Biochemist: The target is proteasome assembly chaperone 3 from Coccomyxa, or possibly one domain of it, and the binder is an 85-residue minibinder.

Target sequence: MVQSFPVRTQQWEADVGGTRTDFLSTLYTDRLMVVATQLGALGTIQSAKAEAVLEGQHTFAVDTLLGRRDDSALTVCARHMAEKLLDAGCTRPLLLSVGLRDHSLEAMRSIIGEVLDHPLW

Starting binder: MEEVIAETEQDVDEDLRVRVRLIRREDDDYPYSIEVEALDSEGEPVGPPKVLPLDPDDKFDPEEVVKALRIFGELYVEHIKAERQ

Predicted complex (target, then binder):
Amino acid sequence: MVQSFPVRTQQWEADVGGTRTDFLSTLYTDRLMVVATQLGALGTIQSAKAEAVLEGQHTFAVDTLLGRRDDSALTVCARHMAEKLLDAGCTRPLLLSVGLRDHSLEAMRSIIGEVLDHPLW
Amino acid sequence: MEEVIAETEQDVDEDLRVRVRLIRREDDDYPYSIEVEALDSEGEPVGPPKVLPLDPDDKFDPEEVVKALRIFGELYVEHIKAERQ
């Protein structure tokens, strides 16, 4: 039994660190894709999904699929976004592309907040 | 000068396949891109590819690139099936 899943998408723009940032989120059958970019291009692409519960909390596996694997800020961003999405009821794994030069905590927090303000789940 | 770094194909149905390629073009500010296109049963493109430029500062691991391309192919197959509704 294969079902056609309506692909739902949102596009918007917001300032992140004073720079206009383009966002795209798309809800697929088995994942949520999120793109946040200031480059007109895809940045590092990461997959984040919940693992078994440990000490009363989920841990999240983050896998870099394409791009930089040595940027801990991007890994932390993907992990935190996935955690917040799960808290908000999104049980699908996250596919995230971040295309910003500023990897500060403030920029990453802003990206996460923007996504949570535009739920598709 | 255009180089295909990696590619994948996957079926939508007996009449359509999706091909996803990582392409490098030397004389471009964004030399790397992912190109996604549909192919008919004869292997001919059904239309122009969708082109997704990549951050020029990114690095590519060949084995992980193929994994990523397969995911983009799965997503595009889902878009095609949704449009058929």

What is the site like?

Structural biologist: It spans strands and loops of the target. Leu42, Ile45, Leu65 and Leu66 offer hydrophobic surface, Val7, Tyr28 and Thr29 form another patch, and the charged groups include Arg31, Asp63, Arg68 and Arg69. The binder meets it mainly with a helix, a strand and the loop between them. All structures and outcomes here are computed predictions, assessed at the interface rather than measured.

Biochemist: Take binder lysine 81 to arginine. What happens?

Structural biologist: This helix lysine only grazes target Ser4. Predicted affinity is essentially unchanged. Arginine keeps the same charge and the same glancing contact, so the starting design remains the incumbent, the best so far.

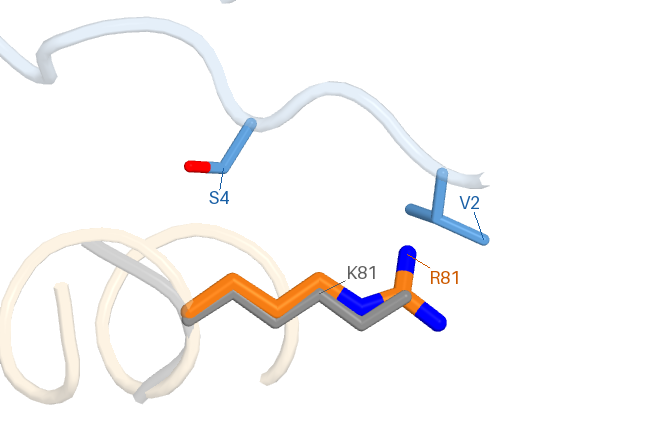
Lysine 81 to arginine near target Val2 and Ser4, with the old side chain gray, the new one orange and target residues blue. Here and below, any dashes link polar atoms that lie close in one sampled model; a bond that most other predictions lack is treated as absent in the text.

Biochemist: And aspartate 57 to asparagine?

Structural biologist: In the binder's loop, Asp57 forms a salt bridge with target Arg101. The calculation is indifferent, and the incumbent stays. Asparagine gives up the bridge and just brushes target Arg68, while binder Ala82 loses touch with target Val7. That bridge apparently contributes little.

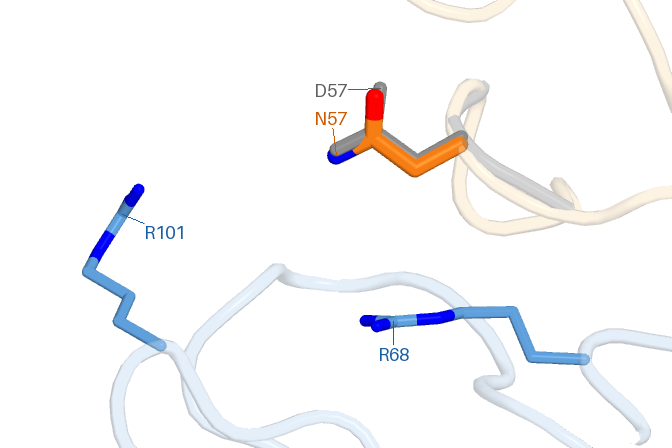
Aspartate 57 to asparagine, with target Arg68 and Arg101.

Biochemist: What about lysine 59 to arginine, in the same loop?

Structural biologist: Lys59 makes a backbone hydrogen bond with target Gly67. Predicted affinity holds level, so the change is not kept. Arginine rests against target Arg68 instead, and binder Asp58 loses its hydrogen bond to the backbone of target Thr44. These loop contacts seem to be exchangeable.

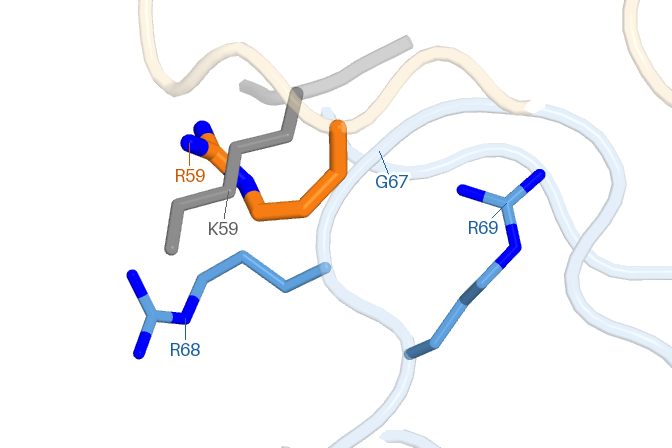
Lysine 59 to arginine, with target Gly67, Arg68 and Arg69.

Biochemist: How does proline 56 to isoleucine fare?

Structural biologist: This loop proline has no consistent contact with the target. Predicted affinity rises, and the variant becomes the incumbent. Isoleucine lies against target Leu66 and Gly67, and the interface shifts: binder Glu64 reaches target Leu65 and binder Ile71 reaches target Arg31, while binder Leu54 and Asp58 give up some contacts. Added hydrophobic cover is a likely reason, though removing proline's backbone constraint may also help.

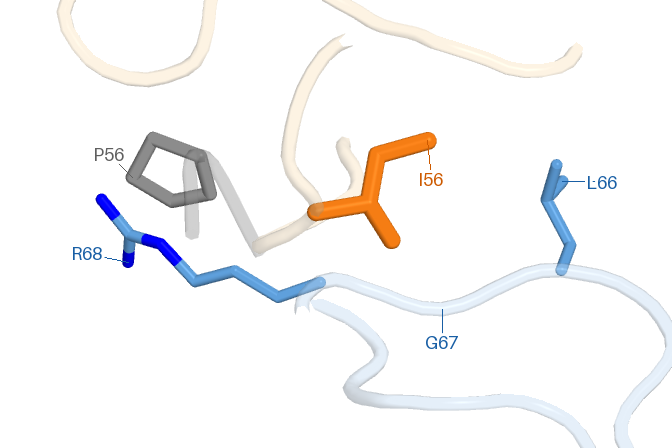
Proline 56 to isoleucine, with the old binder overlaid on the new pose, beside target Leu66, Gly67 and Arg68.

Biochemist: What does glutamate 42 to lysine do?

Structural biologist: Binder Glu42 sits in a loop away from the target. The change is computed to be neutral and is left behind. Lysine makes no lasting contact either, so the reversed charge is probably too distant to matter.

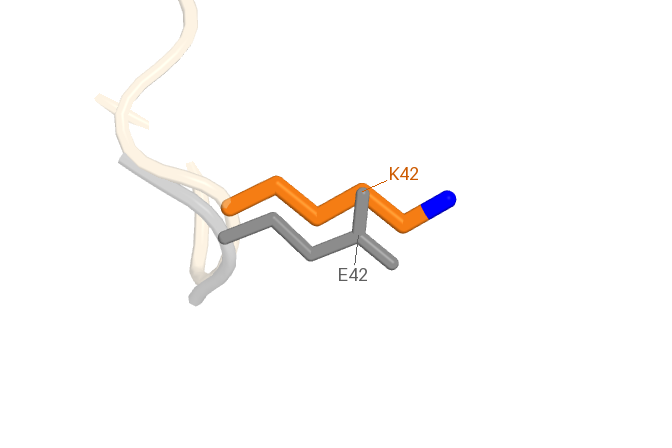
Glutamate 42 to lysine, with no target residue close enough to be drawn.

Biochemist: And glutamate 78 to tryptophan, on the helix?

Structural biologist: Glu78 touches target Val7, Tyr28 and Thr29, and hydrogen bonds to both the backbone and side chain of Thr29. The change is disfavored by the calculation, so glutamate stays. Tryptophan contacts target Phe5, Tyr28 and Thr29 but loses those hydrogen bonds, which its large ring apparently cannot make up for.

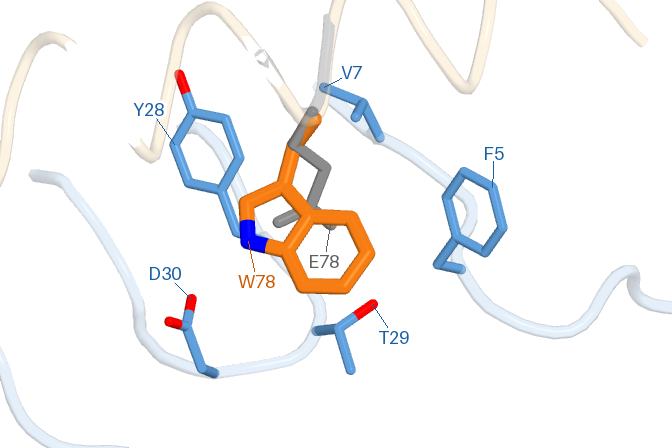
Glutamate 78 to tryptophan, with target Phe5, Val7, Tyr28, Thr29 and Asp30.

Biochemist: What about glutamate 64 to arginine?

Structural biologist: This helix residue leans on target Leu65. Predicted affinity is higher, and the new incumbent carries both Ile56 and Arg64. Arginine keeps the Leu65 contact and forms a salt bridge with target Asp63, although it also nears the positive target Arg69. Taking a negative charge away from Asp63 probably helps; this comparison alone cannot say whether the bridge adds to that.

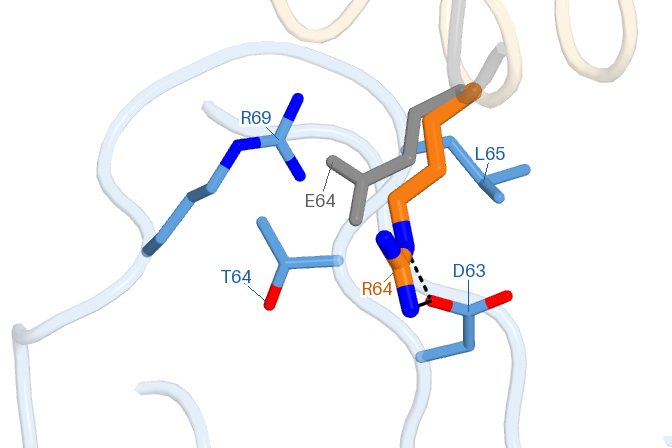
Glutamate 64 to arginine, with target Asp63, Thr64, Leu65 and Arg69.

Biochemist: How about glutamate 78 to isoleucine?

Structural biologist: In this incumbent, Glu78 still lies against target Tyr28 and hydrogen bonds to target Thr29. Predicted affinity falls, and the change is dropped. Isoleucine retains only the Tyr28 contact. A hydrocarbon side chain cannot accept hydrogen bonds, which likely explains the loss.

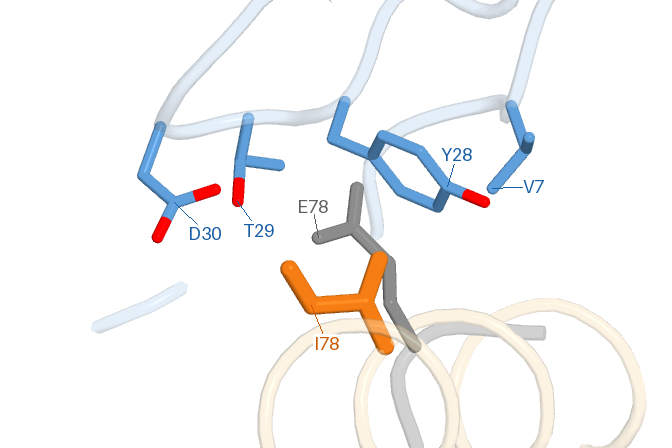
Glutamate 78 to isoleucine, with target Val7, Tyr28, Thr29 and Asp30.

Biochemist: And lysine 59 to arginine on this new background?

Structural biologist: Lys59 now just skims target Arg69. Predicted affinity is about the same, and lysine stays. Arginine puts its positive charge near Arg69 without evident cost, perhaps because a loop side chain has room to adjust.

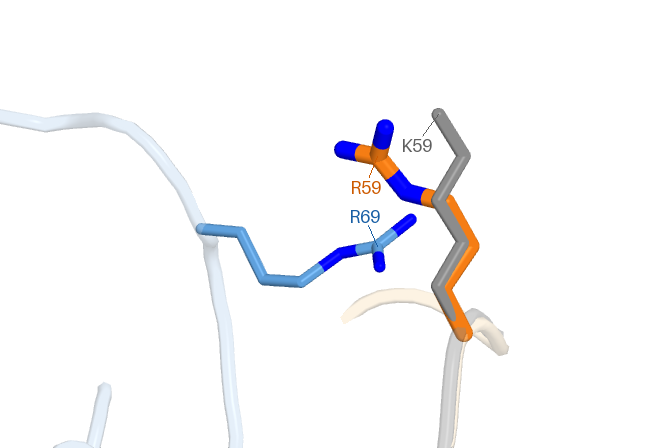
Lysine 59 to arginine beside target Arg69.

Biochemist: What happens with isoleucine 71 to lysine?

Structural biologist: From the helix, Ile71 rests against target Arg31. Predicted affinity falls sharply, so the incumbent stands. Lysine touches target Leu65 and brings a positive charge close to Arg31. Repulsion, along with the cost of putting a charge on hydrophobic surface, is the likely cause. A new salt bridge between binder Asp55 and target Arg68 does not rescue it.

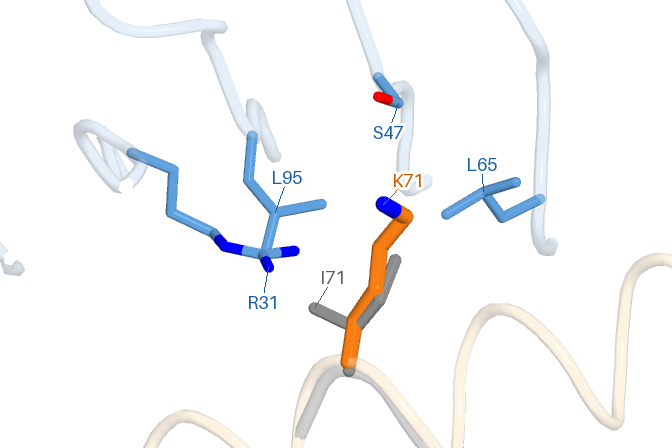
Isoleucine 71 to lysine, with target Arg31, Ser47, Leu65 and Leu95.

Biochemist: And tyrosine 30 to phenylalanine?

Structural biologist: This binder loop residue contacts target Ala41 and hydrogen bonds to the backbone of target Leu39. The calculation finds no real difference, and tyrosine is retained. Phenylalanine keeps the Ala41 contact without the hydrogen bond, suggesting that the hydroxyl is dispensable.

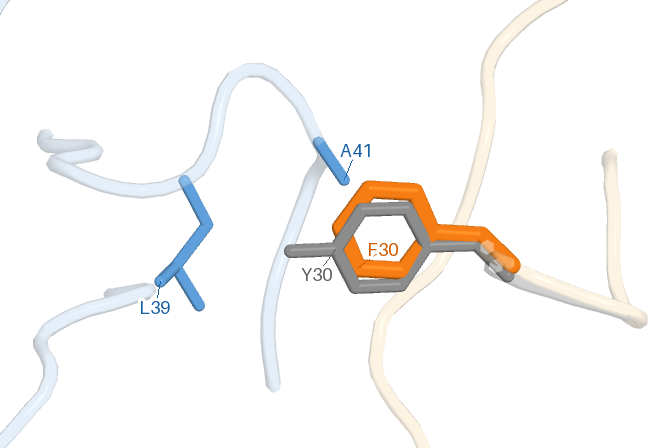
Tyrosine 30 to phenylalanine, with target Leu39 and Ala41.

Biochemist: What about alanine 68 to glutamine?

Structural biologist: Binder Ala68 points from the helix at target Leu65 and Leu66. The change is computed to be strongly unfavorable and is discarded. Glutamine touches the same leucines, but binder Arg64 loses hold of target Asp63 and Leu65, and binder Ile56 picks up target Gly43 and Thr44. A longer, polar side chain probably crowds a snug hydrophobic spot and disturbs the fit around it.

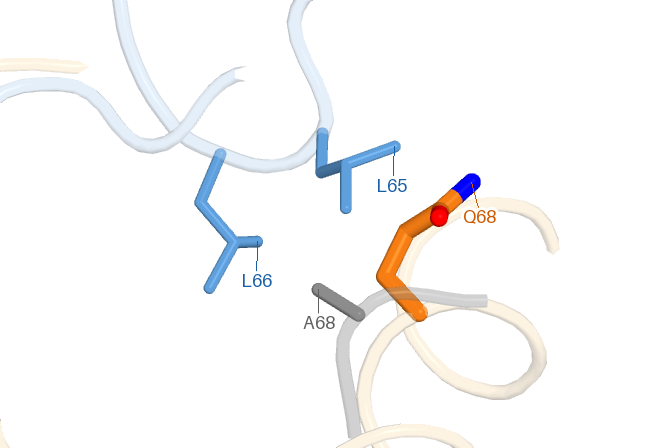
Alanine 68 to glutamine, with target Leu65 and Leu66.

Biochemist: How does glutamate 78 to phenylalanine compare?

Structural biologist: It replaces the same contact with target Tyr28 and hydrogen bonds to target Thr29. Predicted affinity is lower, so Glu78 remains. The ring touches target Tyr28, Thr29 and Asp30, and binder Ala82 regains target Val7. Yet tryptophan, isoleucine and phenylalanine all forfeit the Thr29 hydrogen bonds, which points to those bonds as this position's main contribution.

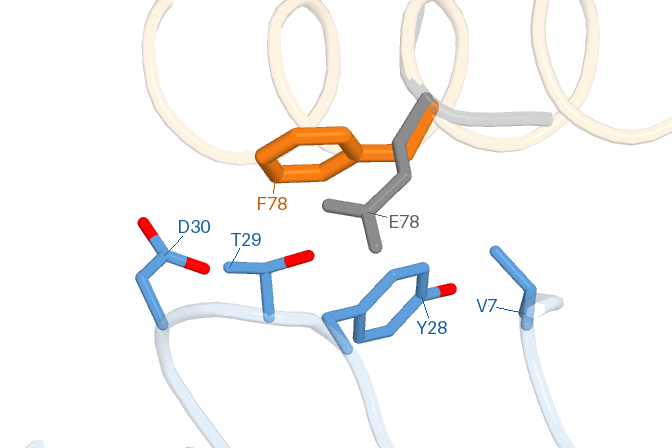
Glutamate 78 to phenylalanine, with target Val7, Tyr28, Thr29 and Asp30.

Biochemist: And its neighbor, histidine 79 to aspartate?

Structural biologist: His79 touches target Val7 and Tyr28 and hydrogen bonds to the tyrosine. Predicted affinity hardly moves, and the incumbent is unchanged. Aspartate loses Val7 but keeps both interactions with Tyr28, which may be enough here.

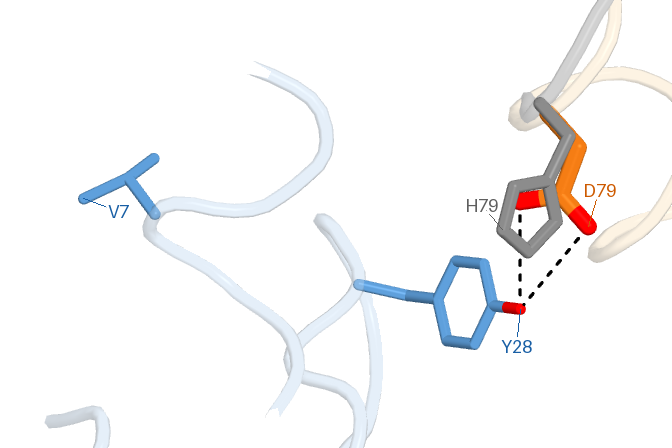
Histidine 79 to aspartate, with target Val7 and Tyr28.

Biochemist: What does arginine 64 to lysine do?

Structural biologist: Arg64 bridges to target Asp63, touches target Leu65 and sits near target Arg69. The change is computed to be neutral, so arginine stays. Lysine preserves the bridge and the Leu65 contact, and binder Asp55 pairs with target Arg68. Either basic residue seems to serve.

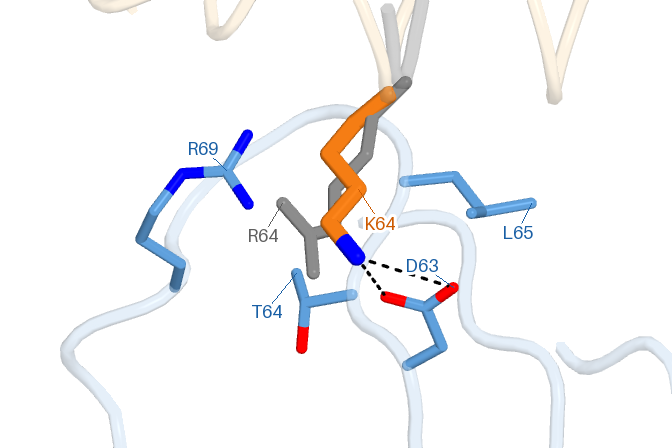
Arginine 64 to lysine, with target Asp63, Thr64, Leu65 and Arg69.

Biochemist: And arginine 64 to alanine?

Structural biologist: That removes the side chain that reaches target Asp63 and Leu65. Predicted affinity is again about level, and the incumbent holds. Alanine still touches Leu65 but has no salt bridge. So the earlier gain probably owes more to removing glutamate than to adding a positive charge, although binder Asp55 pairs with target Arg68 here too and could mask a loss.

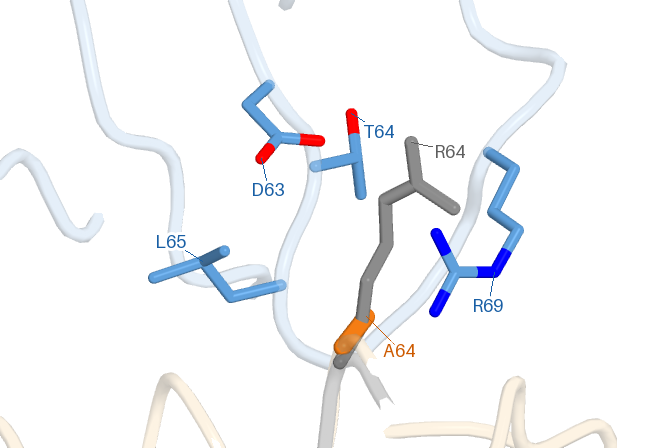
Arginine 64 to alanine, with target Asp63, Thr64, Leu65 and Arg69.

Biochemist: What about isoleucine 71 to phenylalanine?

Structural biologist: Ile71 has its contact with target Arg31. The change is disfavored by the calculation, though less than lysine was, and is not kept. Phenylalanine touches target Arg31, Leu65 and Leu95, and binder Asp55 bridges to target Arg68. These added contacts do not explain the drop; the ring may be too bulky for the space.

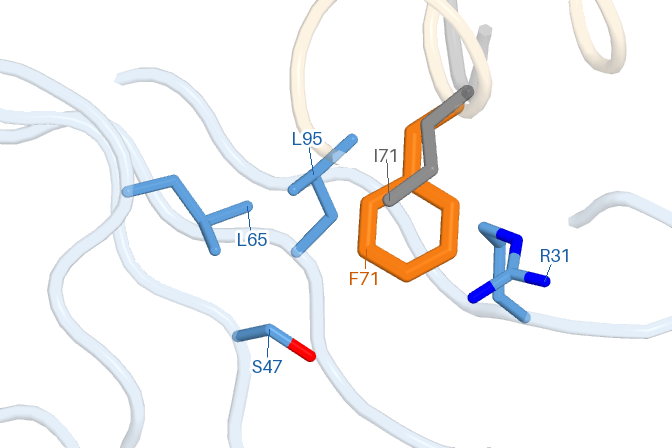
Isoleucine 71 to phenylalanine, with target Arg31, Ser47, Leu65 and Leu95.

Biochemist: Which design comes out best overall?

Structural biologist: The one combining proline 56 to isoleucine with glutamate 64 to arginine. Its predicted affinity is much higher than the starting design's, and its interface is modelled with confidence.

Final binder: MEEVIAETEQDVDEDLRVRVRLIRREDDDYPYSIEVEALDSEGEPVGPPKVLPLDIDDKFDPERVVKALRIFGELYVEHIKAERQ

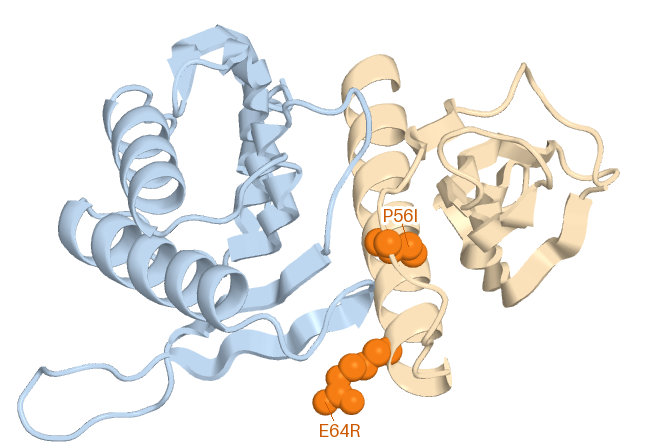
The whole final complex, with the target pale blue, the binder pale orange and side chains that differ from the start as orange spheres.

Biochemist: So what does this target want from a binder?

Structural biologist: The predictions favor hydrophobic side chains of the right size across the middle of the site: isoleucine at binder position 56 by target Gly67, a small alanine at 68 against target Leu65 and Leu66, and isoleucine at 71 beside target Arg31. They also favor glutamate at 78, hydrogen bonded to target Thr29. At 64, near target Asp63, arginine, lysine and alanine do about equally well.

Other modelled contacts go untested. Binder Leu52, Leu54, Phe60 and Phe72 cover target Leu42, Ile45 and Leu66 between them, binder Pro53 and Asp55 make backbone hydrogen bonds with target Leu42, and binder Lys67 and Glu74 pair with target Asp63 and Arg31, respectively. Binder positions 30, 42, 57, 59, 79 and 81 tolerate the changes tried.

The predictions argue against glutamate at 64, a longer polar side chain at 68, a positive charge or bulky ring at 71, and trading the hydrogen bonds at 78 for hydrophobic contact.